The surface our binder covers is largely hydrophobic. Strands and loops form a shelf of aliphatic and aromatic side chains, with a glutamate at its edge, and beside it lies a short helix carrying polar groups and an arginine. It belongs to a peptidase A2 domain-containing protein from the mussel Mytilus galloprovincialis.

Here is the target: MVGKSNETHVYVNGKKCKSLIDSGSMVSTISEPTLRYLHPVPTVKTLDEFILSVRVAEGSQLPYHGYVEVNIKVPFHTESMMVPLLVVPETDYNRSVPVIIGTNVLRPIKSTLTCDSQVNIPREWETAFSAMDASITSLVKVNK

And here is our starting binder, a nanobody: EVQLVESGGGLVQAGGSLRLSCVASGINLFFFVIAWYRQPPGNERDWVATIFLTTIKYADSVKGRFTVSRDNAKNTLYLQMNSLEPEDTATYYCWDEQHKIWGQGTLVTVSS

A model of the two together, with the target as the first chain:
Amino acid sequence: MVGKSNETHVYVNGKKCKSLIDSGSMVSTISEPTLRYLHPVPTVKTLDEFILSVRVAEGSQLPYHGYVEVNIKVPFHTESMMVPLLVVPETDYNRSVPVIIGTNVLRPIKSTLTCDSQVNIPREWETAFSAMDASITSLVKVNK
Amino acid sequence: EVQLVESGGGLVQAGGSLRLSCVASGINLFFFVIAWYRQPPGNERDWVATIFLTTIKYADSVKGRFTVSRDNAKNTLYLQMNSLEPEDTATYYCWDEQHKIWGQGTLVTVSS
């Protein structure tokens, strides 16, 4: 398969991780096996008091085992931010692309970049930002 | 259904303090960008503050006087407003950036 136009790299707690920029996902994820390569390994937190029904672009439920708070930095900007990533089980896809960056992280990234006029935004990120607002609203329902 | 409900508005004297609440249902406030806006009478809505996870940003006009905090157990966002001035008179709204949803608003009136 030739090139993944929506695949890029980000730094998660300083570790370079291949990532998918997914404007069709409301939330962002990291594969569980990838956590052990972060130093220190981030604490996985539970969502016991949170009501969160996560859907991917095709509408199915996303399995997850909790979340982590990690520092994310994009390669073309010096500022980083703390973001929540849902911890998901390993799949054939996320073995090679361990991080998915959804709109909950893309929106604040975009806001940070628009405050710095000297940043050259790579085309794949510009495309994702444009597509993000074209994505139809996904409903997060109260489910337990 | 995602819903945001603001409360805590009222009449307060200049120099006073007031705490607004935004209670969410159908969404976890801590995983998404949530903001406070205000609409002065006869004017457009102005941005006040934004929170995402641990990062909070404020408009220059309120920095140092307003503080955002949250209560995870209640899925509630707070706006603590101190040193209020008549110019702070507005309807205050919670905004969910992800779902593009406004709350109904709560009116704050600051008298001189």

We number each chain sequentially, without an antibody numbering scheme. Every structure and outcome we discuss is computed, and none has been confirmed by experiment. Each candidate is built on the best design so far, which we call the baseline, and mutations always refer to the binder.

## Candidate 1: G26N and F52Y

G26, in CDR1, has no steady contact, while F52, in CDR2, lies against the target's V83, P84, N104, V105 and P108. This variant's affinity is estimated to be lower than the baseline's.

N26 stays unengaged. Y52 hydrogen-bonds to the target's N104 backbone but loses V83 and V105, suggesting that the hydroxyl costs more in nonpolar packing than it repays.

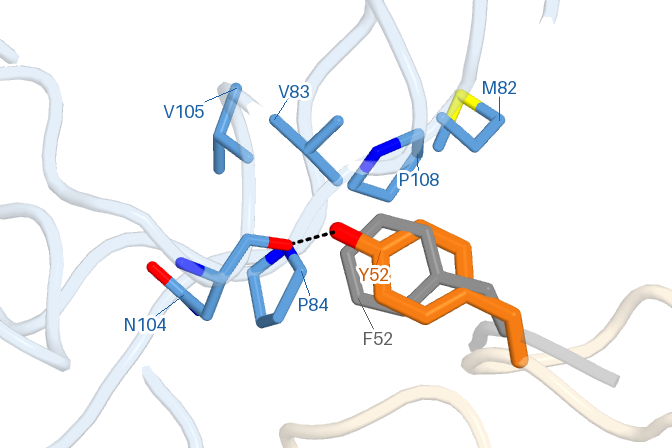
F52Y near target V83, P84, N104, V105 and P108, with the old side chain gray, the new one orange and target residues blue. In every panel, a dashed line is a polar contact in that particular model; a bond that most other predictions lack is treated as absent in the text.

## Candidate 2: N28I and F31L

In CDR1, N28 touches the target's F50, and F31 meets its L47, L52, Y67 and P84. Under these mutations, predicted affinity moves sharply upward, and this becomes our baseline.

I28 now spans the target's L47, F50 and L52. L31 keeps P84 and a backbone hydrogen bond to N104, while the binder's F30 picks up L47 and P84. Replacing an amide with hydrocarbon plausibly suits this greasy patch, though we cannot divide the credit.

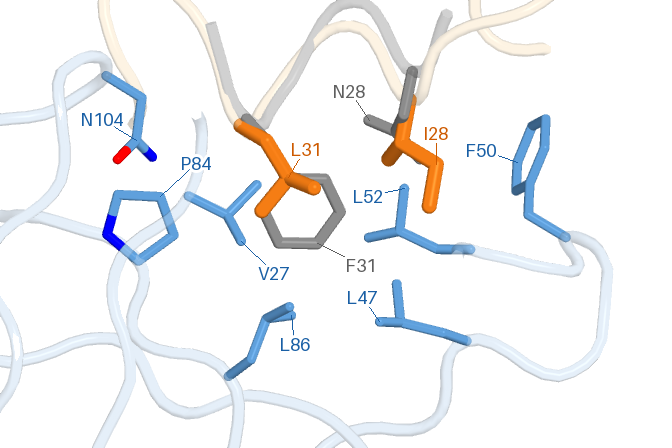
N28I and F31L among target L47, F50, L52, P84 and N104.

## Candidate 3: I28V and F52I

Now we shorten I28, which covers that patch, and replace the F52 ring between the target's P84 and P108. When both mutations enter the baseline, modelled binding is greatly weakened.

The binder has no reliable placement, so we have no contacts to read. Losing hydrophobic bulk at both sites may be responsible.

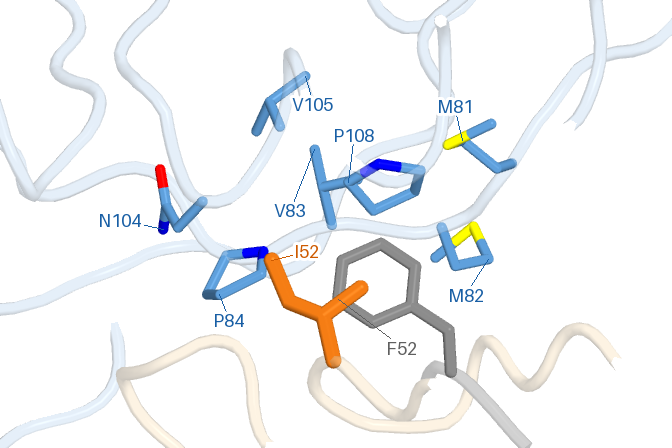
F52I with target V83, P84, V105 and P108.

## Candidate 4: I27V and F30L

The binder's I27 makes no steady contact, and F30 rests on the target's L47, Y67 and P84. Affinity is estimated to be higher than the baseline's, so we carry both mutations forward.

Position 27 remains unengaged. L30 keeps only Y67, but neighboring L31 gains the target's L86. Perhaps the smaller side chain lets CDR1 settle better; the contacts alone offer little explanation.

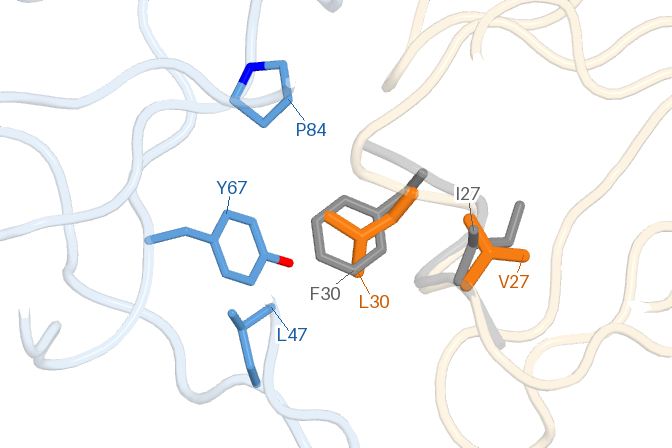
F30L and I27V beside target L47, Y67 and P84.

## Candidate 5: F52S and T54N

Both are in CDR2, where F52 bridges the target's strand and helix and T54 only grazes its E69 and M82. Under this pair, predicted affinity falls steeply.

No dependable binding arrangement emerges. Serine offers almost none of the ring's nonpolar surface, making it the likelier cause.

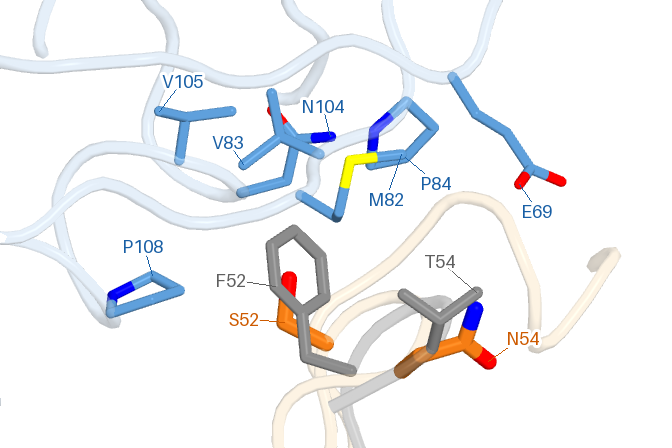
F52S and T54N near target E69, M82, P84 and P108.

## Candidate 6: L30Y and F52E

L30 touches the target's Y67, and F52 occupies the site lined by V83, P84 and V105. With these mutations, computed binding is much weakened.

The binder docks differently. Y30 hydrogen-bonds to the target's E69, while E52 forms a salt bridge with R107 and hydrogen bonds to T103 and N104. These look attractive, but apparently cannot compensate for leaving the hydrophobic site.

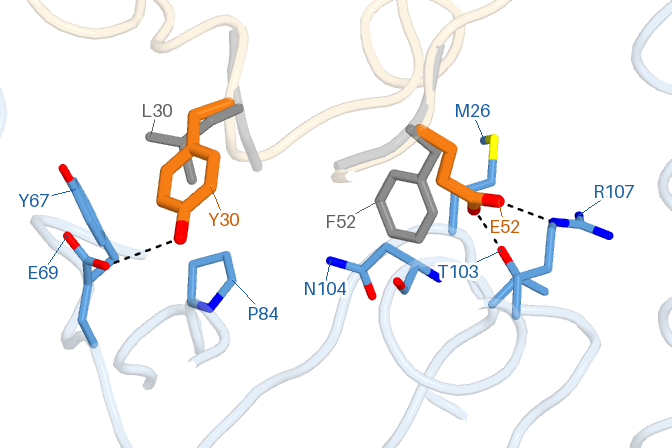
F52E and L30Y with target E69, T103, N104 and R107, the old binder laid onto the new pose.

## Candidate 7: L30M and V33I

In CDR1, L30 leans on the target's Y67 and V33 on its P108. This variant's affinity is estimated to be below the baseline's.

M30 retains Y67, and I33 extends to R107, but the binder's F52 loses the target's V105. Extra bulk at 33 may nudge that ring out of place.

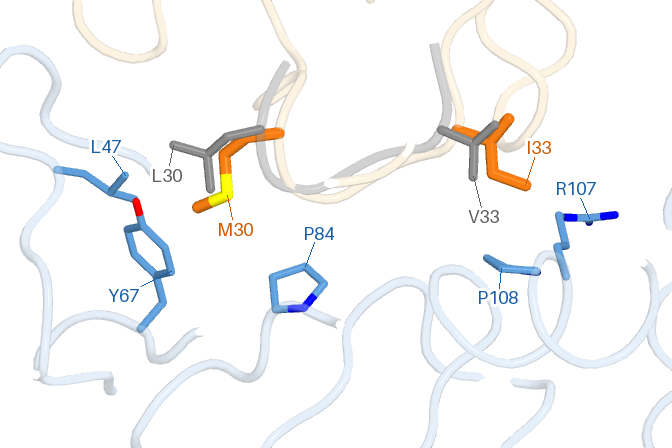
L30M and V33I beside target Y67, R107 and P108.

## Candidate 8: L31Y and F52L

These residues share the target's P84, with L31 also reaching L86 and F52 reaching the helix. Under this exchange, predicted affinity drops sharply.

The complex cannot be modelled with confidence. Tyrosine brings a hydroxyl to a nonpolar patch, and leucine lacks the ring's flat face; either could be responsible.

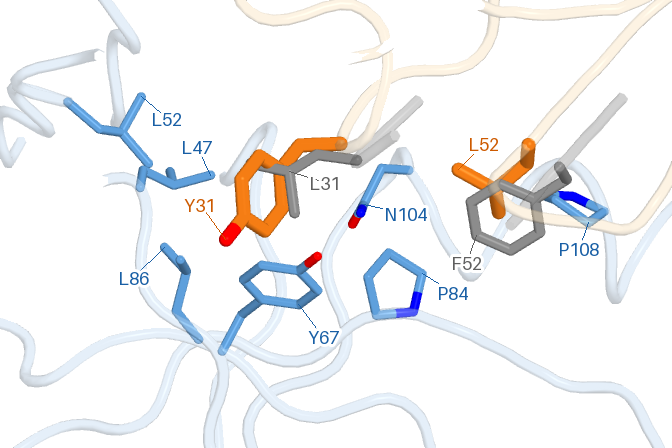
L31Y and F52L with target P84, L86, N104 and P108.

## Candidate 9: L30V and F52I

Here we put beta-branched side chains in place of L30, on the target's Y67, and F52, between its strand and helix. Once they are introduced, modelled binding is greatly weakened.

The binder shifts. V30 keeps Y67, but I52 holds only P108, and the binder's Q98 loses its hydrogen bond to R107. Being hydrophobic seems insufficient at 52, where shape probably matters too.

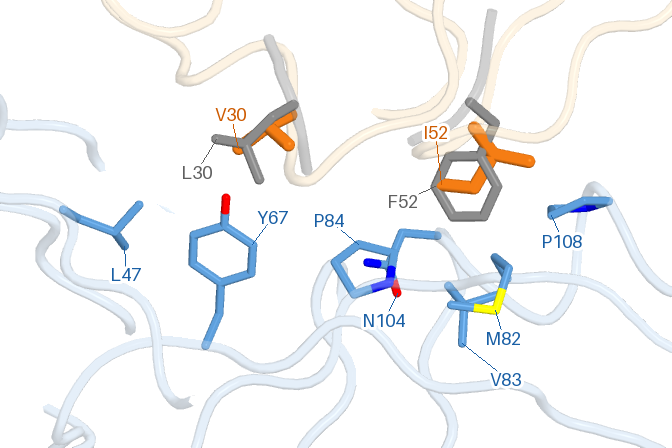
F52I and L30V near target Y67, P84 and P108.

## Candidate 10: L31E and L53V

L31 contacts the target's P84 and L86, and L53, in CDR2, lies across E69, M82, V83 and P84. Affinity is estimated to be far lower than the baseline's.

We get no trustworthy pose. Burying a carboxylate against proline and leucine would be costly, so suspicion falls mainly on E31.

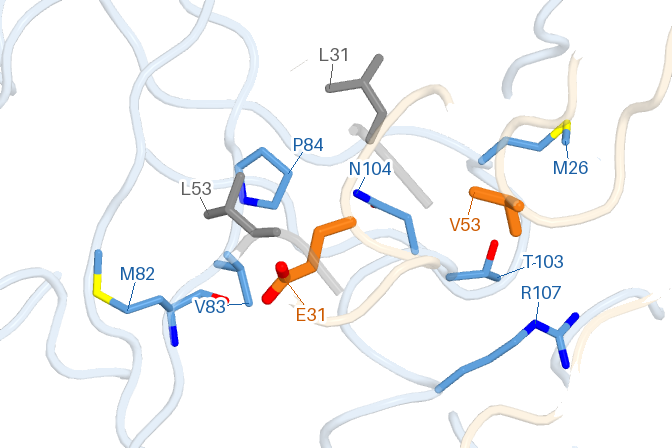
L31E and L53V with target M82, V83, P84 and N104.

## Candidate 11: G26P and F32I

G26 has no steady partner, whereas F32, also in CDR1, covers the target's M26, V27 and N104. Under these mutations, predicted affinity moves a long way down.

Neither new residue engages the target, and the binder's I28 loses L47. Isoleucine probably cannot reach where the ring does, though proline could also distort the loop.

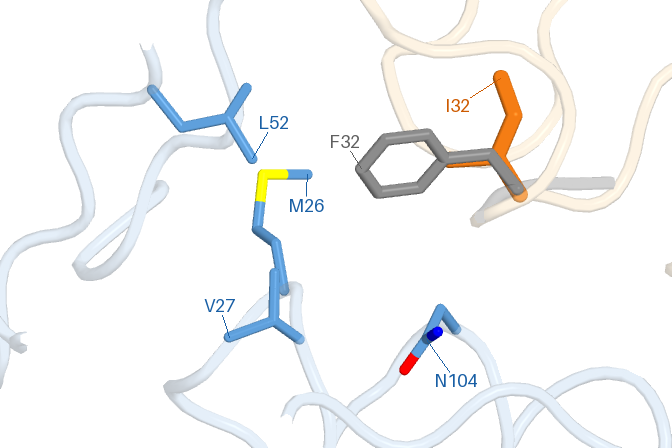
F32I beside target M26, V27 and N104.

## Candidate 12: L53W and K100W

L53 lies across the target's strands. K100, in CDR3, touches its I136 and sits near the like-charged R107. When both tryptophans go in, computed binding is severely weakened.

W53 keeps the old partners, adds Y67 and hydrogen-bonds to E69, while W100 moves to the target's V140. With contacts gained and a charge repulsion removed, the interface does not explain this result.

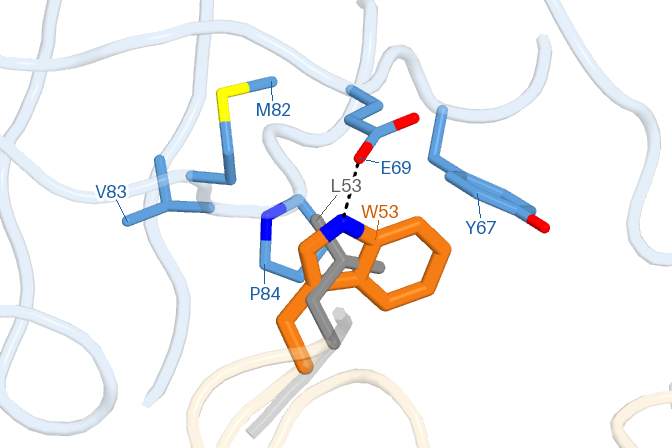
L53W with target Y67, E69, M82, V83 and P84.

## Candidate 13: I28L and L53M

I28 covers the target's L47, F50 and L52, and L53 its E69 and M82 through P84. This variant's affinity is estimated to fall short of the baseline's.

M53 keeps the same partners, but L28 trades the target's L52 for V142. The binder's L31 and F32 lose L86 and V27, respectively. Different branching at 28 may unsettle CDR1.

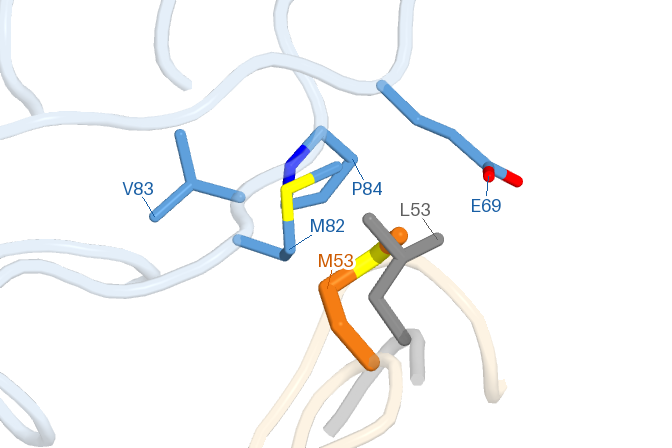
L53M against target E69, M82, V83 and P84.

## Candidate 14: F32R and K100L

F32 rests on the target's M26, V27 and N104, while K100 sits by its R107 and I136. Under this pair, predicted affinity declines steeply.

The binder finds no convincing position. A charge facing methionine and valine is a plausible cause, and it could mask any benefit from removing the lysine.

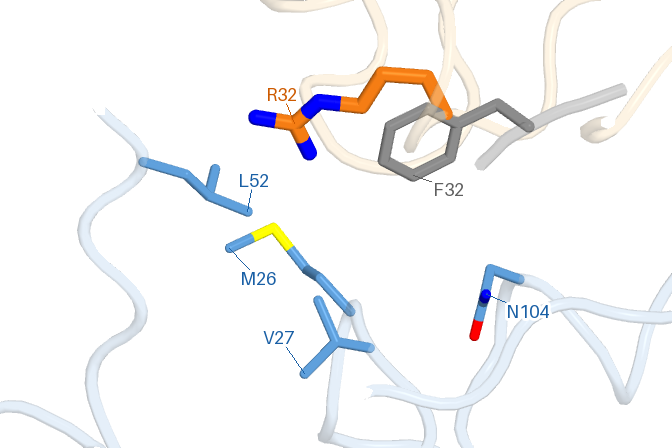
F32R near target M26, V27 and N104.

## Candidate 15: V33F and L53V

We enlarge V33, on the target's P108, and shrink L53, on the strands around M82. With both introduced, modelled binding is weakened.

Each keeps its partners, but the binder's I28, F32 and F52 lose L47, V27 and V105, respectively. V105 also slips away with V33I, hinting that a larger residue at 33 crowds F52.

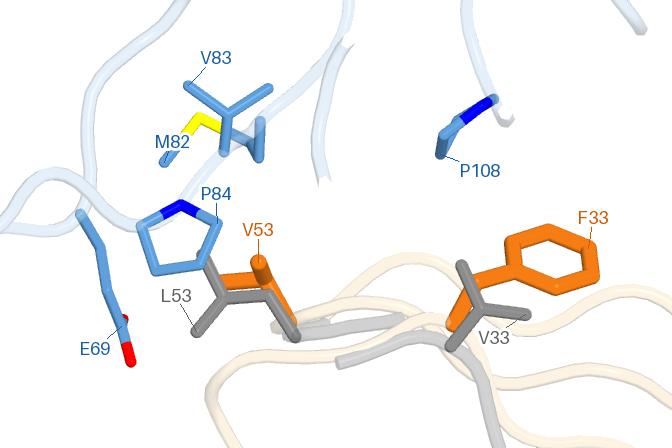
L53V and V33F with target E69, M82, P84 and P108.

## Candidate 16: L31N and T54I

L31 sits against the target's P84 and L86, and T54 just brushes E69 and M82. Affinity is estimated to be far below the baseline's.

No pose is credible. Asparagine is roughly leucine's size, so polarity at 31 is a likely problem, though T54I may contribute.

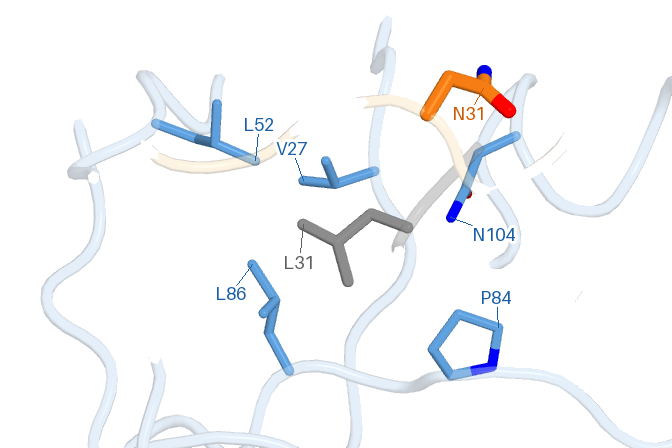
L31N near target P84, L86 and N104, the variant laid onto the earlier design's pose.

## Candidate 17: I28V and F52R

I28 spans the target's L47, F50 and L52, and the binder's F52 reaches from V83 to P108. Under these mutations, predicted affinity moves sharply downward.

V28 retains only the target's L52, R52 retains only P108, and the binder's Q98 loses its hydrogen bond to R107. Valine seems too short, and arginine's charge is probably unwelcome in a nonpolar site near R107.

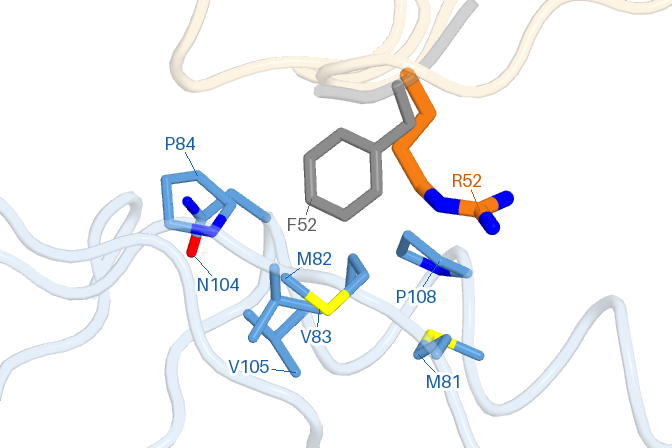
F52R with target V83, P84, V105 and P108.

## What this target wants

Our best design is candidate 4, carrying I27V, N28I, F30L and F31L. Its modelled interface is confident, and it is predicted to bind far better than the starting nanobody.

Here is its sequence: EVQLVESGGGLVQAGGSLRLSCVASGVILLLFVIAWYRQPPGNERDWVATIFLTTIKYADSVKGRFTVSRDNAKNTLYLQMNSLEPEDTATYYCWDEQHKIWGQGTLVTVSS

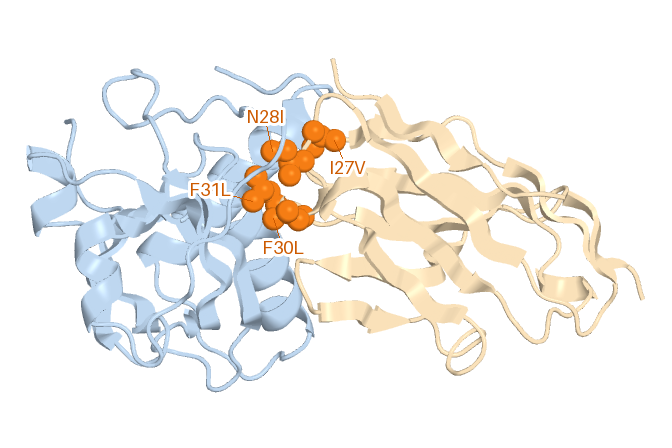
The whole final complex, with the target pale blue, the binder pale orange and side chains that differ from the start as orange spheres.

Because the mutations come in pairs, our preferences for individual positions are inferences. The predictions favor a closely fitted hydrophobic CDR1: isoleucine at 28 for the target's L47, F50 and L52, leucine at 30 for Y67, leucine at 31 for P84 and L86, and phenylalanine at 32 for M26 and V27. A small valine at 33 suffices for P108.

In CDR2, they favor phenylalanine at 52, bridging the target's strand and helix; every candidate that replaces it fares worse. Leucine at 53 covers the neighboring strands. Polar contacts accompany this packing, with the backbone of the binder's L31 hydrogen-bonding to N104 and its Q98 to T103 and R107.

The predictions argue against polar or charged side chains at 31 and 52, against giving up the rings at 32 and 52, and against extra bulk at 33. Above all, they favor keeping the hydrophobic surface snugly covered over trading that fit for a new hydrogen bond or salt bridge.